Nanobody mutations against a halobacterial EthD family reductase

An arginine, long and positively charged, projects from a strand of the target, an EthD family reductase from Halobacteria. Around it, strands and helices offer a mix of hydrophobic and polar side chains. The binder is a nanobody with three variable loops, CDR1, CDR2 and CDR3.

Target sequence: MTKLAITLRRREGTSFEEFREYYREEHAPLAADLPGLERYAVSFPSDPESASYDALAELYFPDGETMAAAFDSDLGREVTTDAETFADMDAAERVVLEEDVVVD

Starting nanobody: QVQLQESGGGLVQAGGSLRLSCTTSGFNSKFYTISWFRQAPGEEREFVGAIRGFDGSTDYADSVEGRFTISRDNAKNTFYLQMNSLKTEDTAVYYCARDRFFSDDYRDPAAMDVWGQGTQVTVSS

Every structure here is computed, and every effect comes from a model's assessment of the interface, not from measurement. Residues are numbered sequentially along each chain, without an antibody numbering scheme, which makes that arginine the target's R94. Mutations are always in the binder, and each trial is compared with the parent, the best design up to that point.

1. What does F54W, a larger aromatic residue in CDR2, do? Result: It is predicted to weaken binding. Neither the starting nanobody nor this variant can be placed reliably on the target, so there are no contacts to explain the difference. F54 stays.

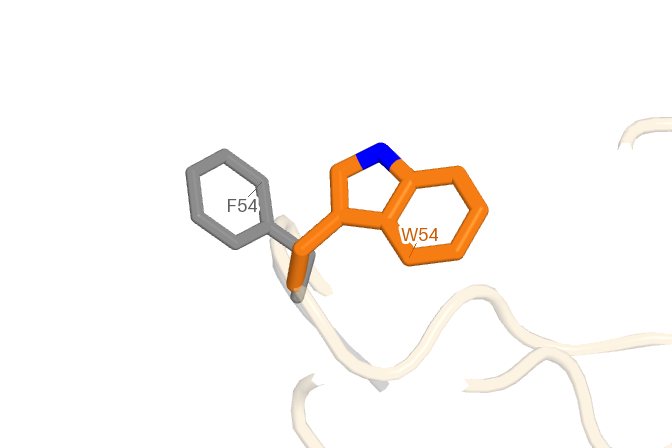
F54W, with the old binder laid onto the new pose, the old side chain gray and the new one orange; target residues, blue in other close-ups, are too distant to be drawn. The close-ups each come from a single predicted structure, whose polar contacts are dashed; a bond that most other predictions lack is treated as absent in the text.

2. What happens when K30Y replaces a lysine in CDR1 with tyrosine? Result: Predicted binding is greatly improved. The nanobody now takes a well-defined position, with Y30 lying against the target's T80, E84 and M89 and hydrogen bonding to E84. An uncharged side chain with a broad packing surface probably suits this patch better than lysine does. K30Y is carried forward in the new parent.

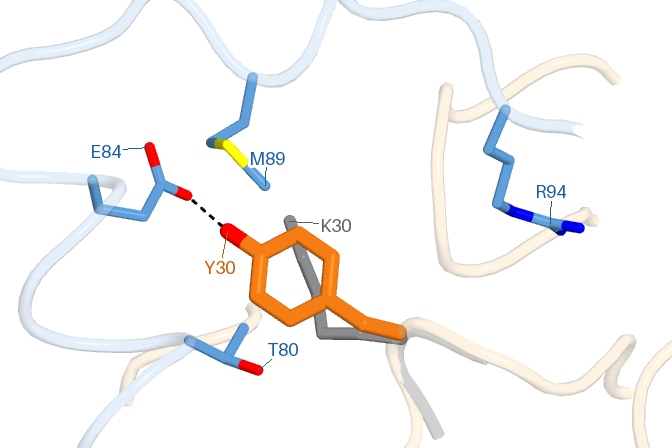
K30Y beside target residues T80, E84, M89 and R94.

3. How do N28Y in CDR1 and F54M in CDR2 fare together? Result: The pair is predicted to destabilize the complex severely. In the parent, N28 nestles against the target's F71 and R77, hydrogen bonds to T80 and the backbone of F71 and G76, and bonds through its own backbone to D72. The binder's F54 covers the target's A92, E93 and R94. The variant has no dependable placement. Tyrosine may be too bulky for the asparagine's niche, but the two effects cannot be separated.

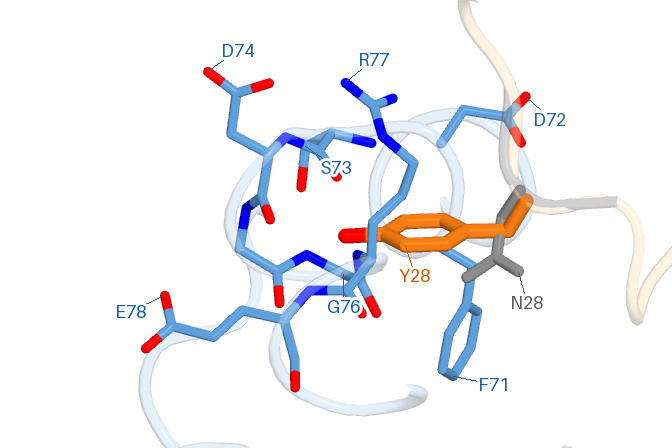
N28Y laid onto the parent's pose, with target residues F71 through E78.

4. What if F54Y adds a hydroxyl to the CDR2 ring? Result: The variant is expected to be a weaker binder. Y54 still rests on the target's R94 but leaves A92 and E93, perhaps because the hydroxyl is awkward to accommodate. Elsewhere, the binder's Y30 and F102 reach the target's R94 and V95 respectively, and the binder's R52 no longer sits near the like-charged R94. These changes apparently do not compensate.

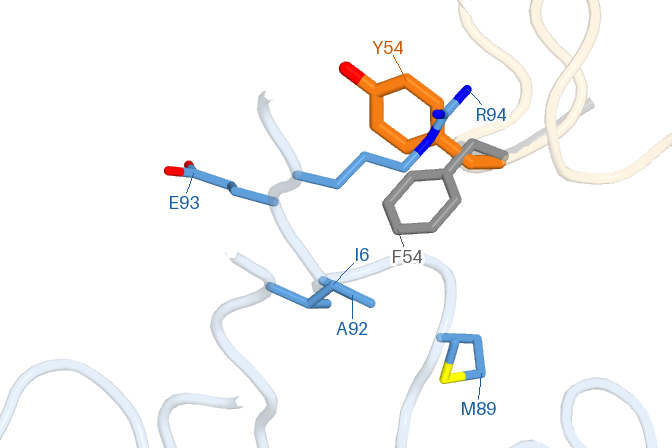
F54Y with target residues I6, M89, A92, E93 and R94.

5. What comes of enlarging a CDR1 ring with F31W? Result: Predicted binding is reduced. F31 lies against the target's F71 and R94, whereas W31 meets I6 and F71 and hydrogen bonds to T80. The backbone of the binder's F27 gains a bond to the target's R77, but the binder's N28 loses its packing against F71 and its bond to G76. The larger ring seems to make its contacts at a neighbour's expense.

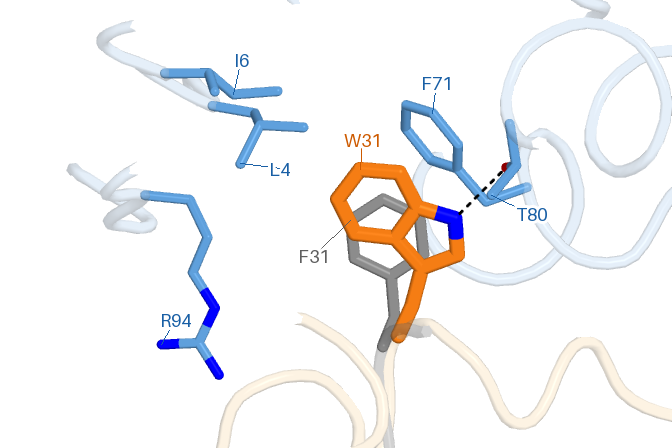
F31W among target residues L4, I6, F71, T80 and R94.

6. How does the complex respond to the positive charges of Y30K and F54R? Result: The nanobody is predicted to bind far worse. Its position becomes uncertain, without the rings that met the target at T80, E84 and M89 and along A92 to R94. Undoing K30Y could be enough to explain this. An arginine near the target's R94 may add repulsion, though that is not tested alone.

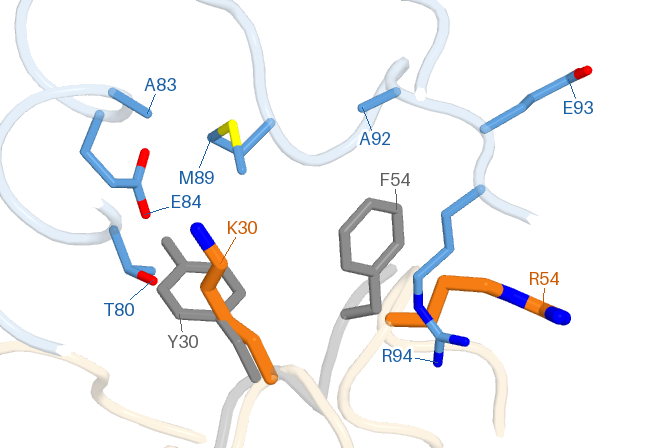
Y30K and F54R laid onto the parent's pose, near target residues including T80, E84, M89 and R94.

7. What about Y30K combined with Y32F, both in CDR1? Result: This combination is predicted to weaken binding sharply. The parent's Y32 leans on the target's D72 and hydrogen bonds to it, and phenylalanine lacks the hydroxyl for such a bond. No reliable arrangement emerges, but with lysine back at position 30, the cost of Y32F itself is unknown.

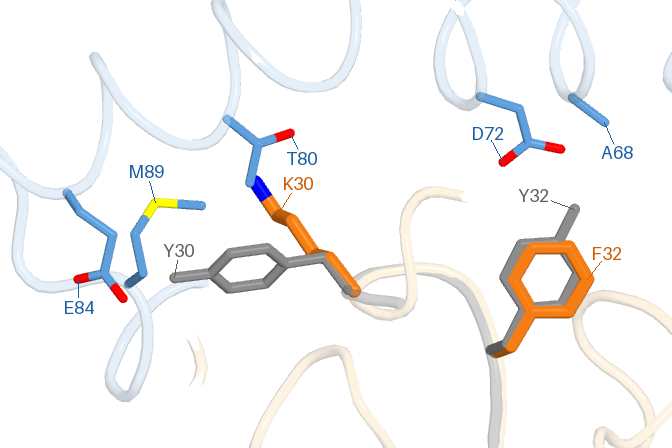
Y30K and Y32F laid onto the parent's pose, with target residues A68, D72, T80, E84 and M89.

8. What does Y30M, trading a ring for a flexible hydrophobic chain, do? Result: Predicted binding is essentially unchanged. M30 keeps contact with the target's T80 and E84, giving up M89 and the hydrogen bond to E84. Meanwhile the binder's F31 reaches the target's T80, and its F54 reaches I6 and M89. This suggests that uncharged bulk at position 30 matters more than that particular bond. The parent keeps Y30.

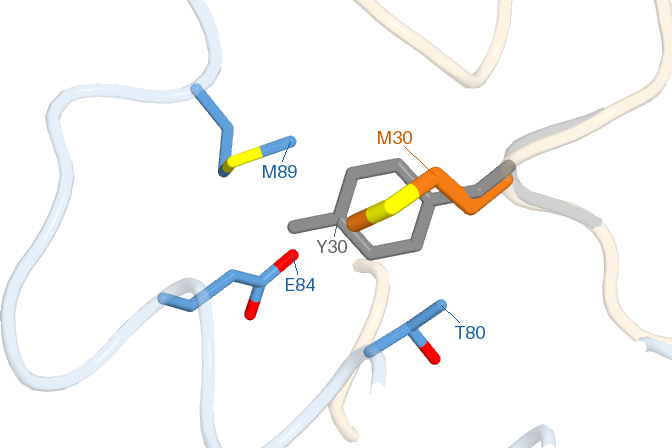
Y30M beside target residues T80, E84 and M89.

9. How does N28S, a shorter polar side chain in CDR1, compare? Result: It is expected to be a much weaker binder. The nanobody no longer docks convincingly. Serine probably cannot span the target's T80 and the backbone of F71 and G76 as asparagine does, whose amide can donate and accept hydrogen bonds through separate atoms.

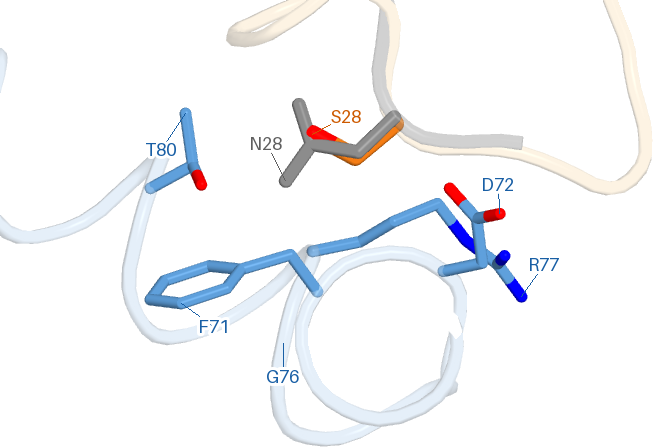
N28S with target residues F71, D72, G76, R77 and T80.

10. What follows from N28D together with F101L in CDR3? Result: The pair is predicted to destabilize the complex. D28 keeps the backbone bond to the target's D72 but exchanges the other asparagine contacts for a salt bridge with R94. L101 only grazes the target's V96, where F101 rested on M67 and A68. The nanobody shifts, moving its Y30 from the target's T80 to R94 and V96. The salt bridge seems not to repay these losses, although neither mutation can be blamed alone.

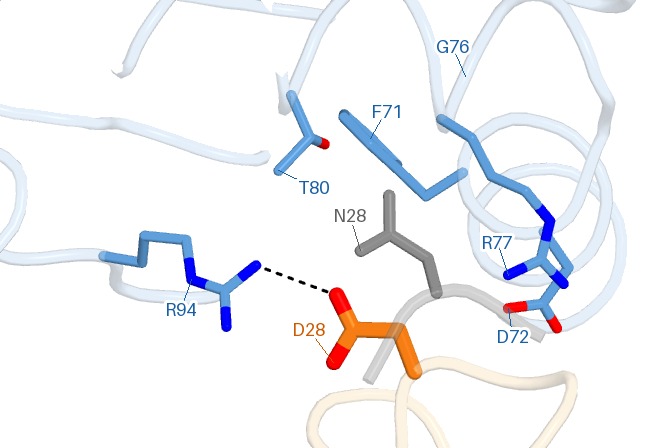
N28D with target residues F71, D72, G76, R77, T80 and R94.

11. What if F31L shrinks a CDR1 side chain while F102W enlarges one in CDR3? Result: Predicted binding is greatly reduced. In the parent, F31 contacts the target's F71 and R94, and F102 lies across the strand residues L4, R94 and V96. The variant finds no clear position. Leucine may leave a gap, tryptophan may crowd the strands, or both.

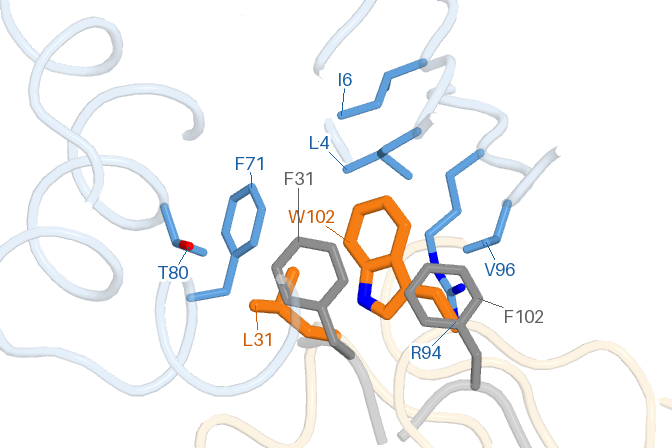
F102W and F31L with target residues L4, I6, F71, T80, R94 and V96.

12. What is the effect of F27A, which removes a ring from CDR1? Result: It is predicted to destabilize the complex markedly. F27 only brushes the target's D72 and R77, yet the alanine variant cannot be placed with any certainty. The contacts do not explain so large an effect. A sizeable side chain here may support the loop that presents the binder's N28.

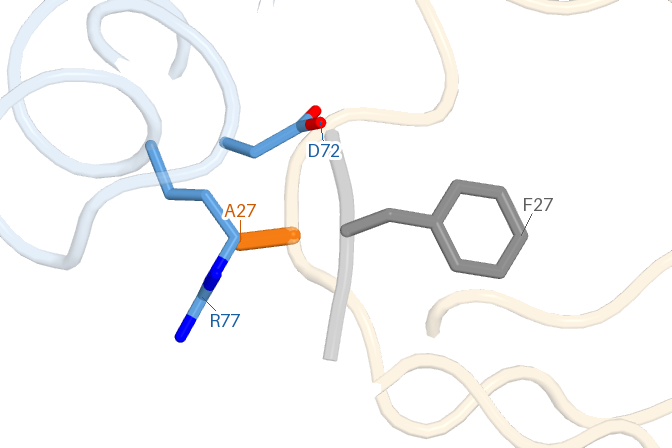
F27A laid onto the parent's pose, near target residues D72 and R77.

13. How does F101Y, adding a hydroxyl in CDR3, turn out? Result: The variant is predicted to bind much worse. F101 sits against the target's M67 and A68, a nonpolar stretch of helix, and with tyrosine the complex is poorly defined. The hydroxyl plausibly lacks either room or a hydrogen bonding partner there.

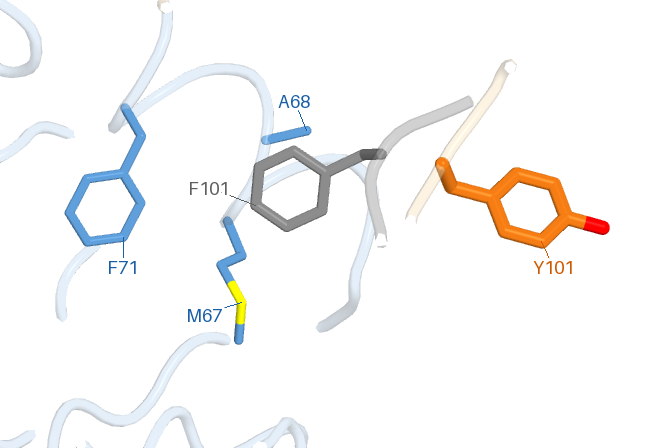
F101Y laid onto the parent's pose, with target residues M67, A68 and F71.

14. What happens when N28S and Y30K are made together? Result: The pair is predicted to weaken binding. The nanobody adopts a different pose, in which K30 forms salt bridges with the target's E21 and E25 and S28 lightly touches E26. This alternative placement on an acidic patch may be why the loss is smaller than with N28S alone. It gives no sign that the original contacts are repaired.

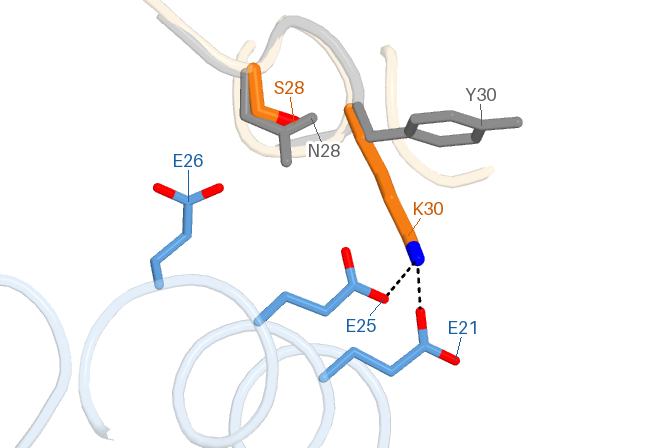
N28S and Y30K, the old binder laid onto the new pose, with target residues E21, E25 and E26.

15. What does Y32H, a smaller polar ring in CDR1, do? Result: Predicted binding is steeply reduced. Y32 touches and hydrogen bonds to the target's D72, while the histidine variant has no trustworthy placement. Histidine can also donate a hydrogen bond, but probably cannot match the reach and direction of the tyrosine hydroxyl.

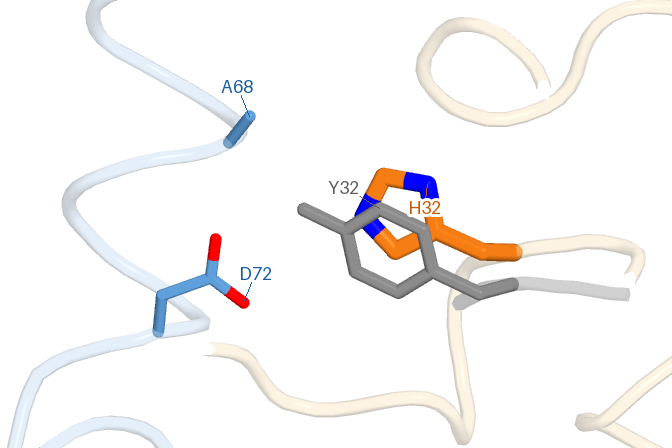
Y32H beside target residues A68 and D72.

16. How do F27H in CDR1 and F54E in CDR2 fare? Result: Together they are predicted to strengthen binding. H27, like the phenylalanine, just skims the target's D72 and R77. E54 trades packing along the target's A92 to R94 for a backbone hydrogen bond to R94. The binder's R98 gains a salt bridge with the target's D72, its Y30 reaches R94, and its N28 packs against T80 in place of R77. The binder's R52 is also no longer close to R94. A negative charge may suit the neighbourhood of these arginines, but neither mutation is tested alone. Both are carried into the new parent.

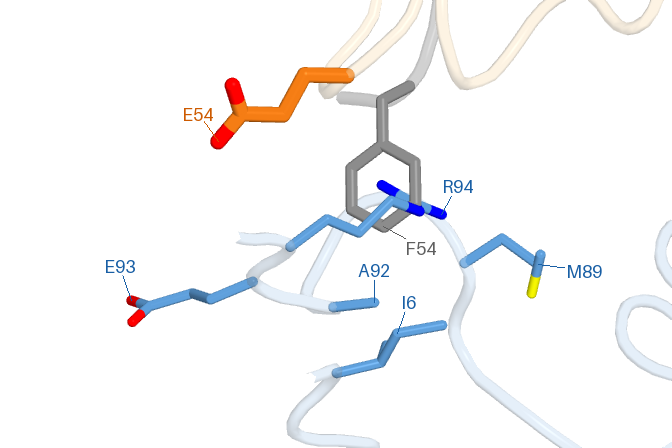
F54E with target residues I6, M89, A92, E93 and R94.

17. What if E54Y and R98Y put tyrosines in place of charges in CDR2 and CDR3? Result: This is expected to be a far weaker binder. The parent's E54 bonds to the target's R94 and its R98 pairs with D72, whereas the variant settles nowhere convincingly. Tyrosine cannot form the salt bridge, and it was already unfavorable relative to phenylalanine at position 54, so both mutations may contribute.

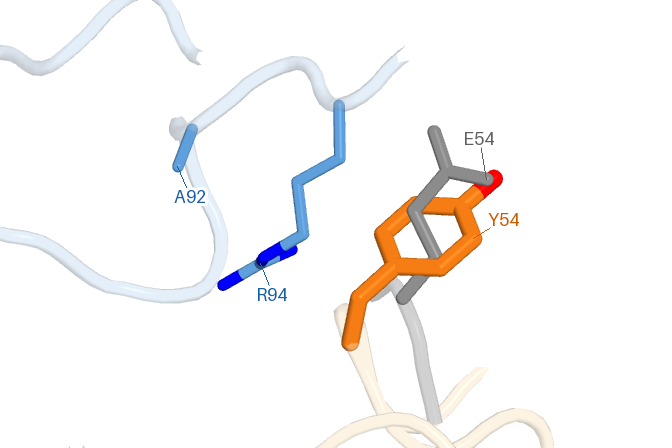
E54Y laid onto the parent's pose, near target residues A92 and R94.

18. What comes of F102L, a smaller hydrophobic residue in CDR3? Result: It is predicted to stabilize the complex. L102 stays on the target's R94 and V96 and lets go of L4. The binder's Y30 leaves the target's E84, hydrogen bonding instead to the backbone of M89 and, through its own backbone, to R94. The binder's N28 moves its packing from T80 back to R77. Leucine may let the loops seat more comfortably, and F102L joins the parent.

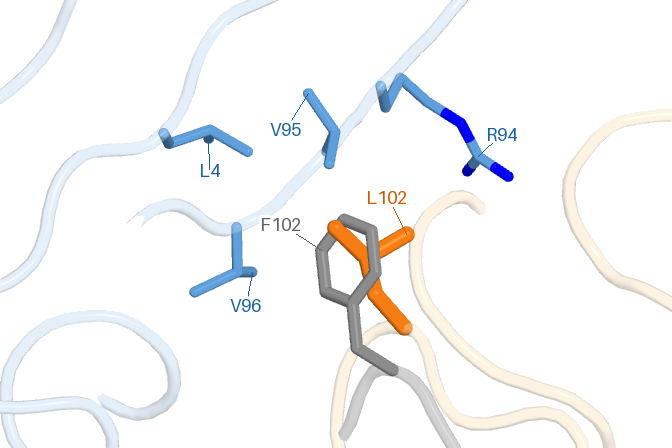
F102L with target residues L4, R94, V95 and V96.

19. How does the CDR3 pair R98W and F101L compare? Result: The nanobody is predicted to bind far worse. In the parent, R98 forms a salt bridge with the target's D72, and F101 lies among M67, A68, F71 and V96. The variant's position is unresolved. Tryptophan removes the charge and leucine probably fills the hydrophobic patch less fully, but their shares of the loss are unknown.

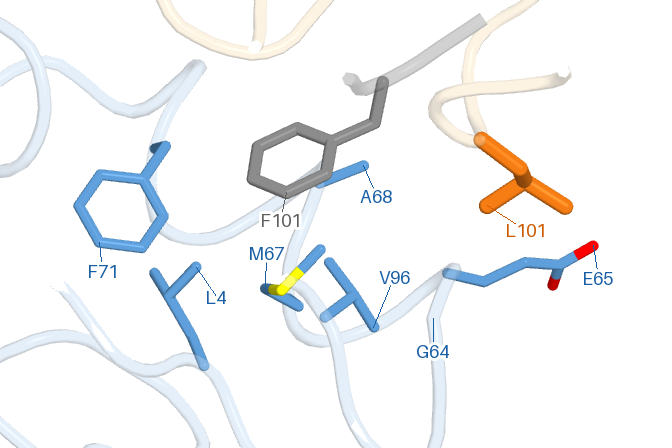
F101L among target residues including L4, M67, A68, F71 and V96.

The best design overall carries F27H, K30Y, F54E and F102L. It is predicted to bind far better than the starting nanobody, with a confidently modelled interface.

Final nanobody: QVQLQESGGGLVQAGGSLRLSCTTSGHNSYFYTISWFRQAPGEEREFVGAIRGEDGSTDYADSVEGRFTISRDNAKNTFYLQMNSLKTEDTAVYYCARDRFLSDDYRDPAAMDVWGQGTQVTVSS

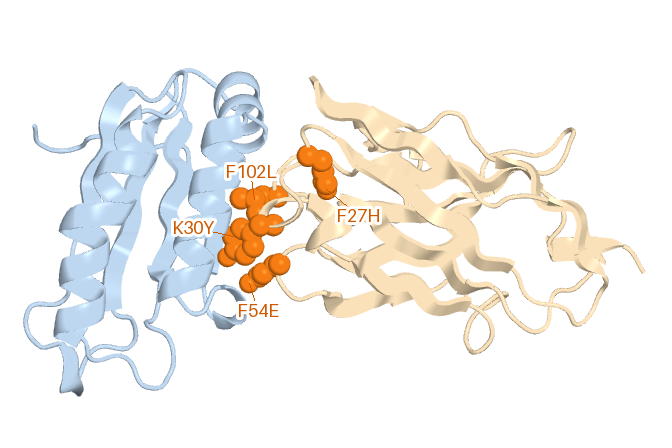
The whole final complex, with the target pale blue, the binder pale orange and the side chains that differ from the start as orange spheres.

What does this target want from a binder? In CDR1, the predictions favor asparagine at 28, hydrogen bonded to the target's helical surface from F71 to T80, and a large uncharged residue at 30, where tyrosine and methionine perform about equally. They favor phenylalanine at 31 against the target's F71 and tyrosine at 32 bonded to D72. Position 27 makes little contact but appears to need some bulk, such as a phenylalanine or histidine ring.

In CDR2 and CDR3, the favored design matches charges: its E54 and R98 form salt bridges with the target's R94 and D72 respectively, although neither contribution is isolated. Its framework residue V2 also touches D72. Hydrophobic contact comes from phenylalanine at 101, against the target's M67, A68, F71 and V96, and from leucine at 102, against R94 and V96.

The predictions disfavor lysine at 30, alanine at 27, serine at 28, tryptophan at 31, histidine at 32, tyrosine at 101, and tryptophan or tyrosine at 54. Several of these look like conservative substitutions, which suggests that predicted binding here depends on the precise length and shape of a side chain as well as its chemical class.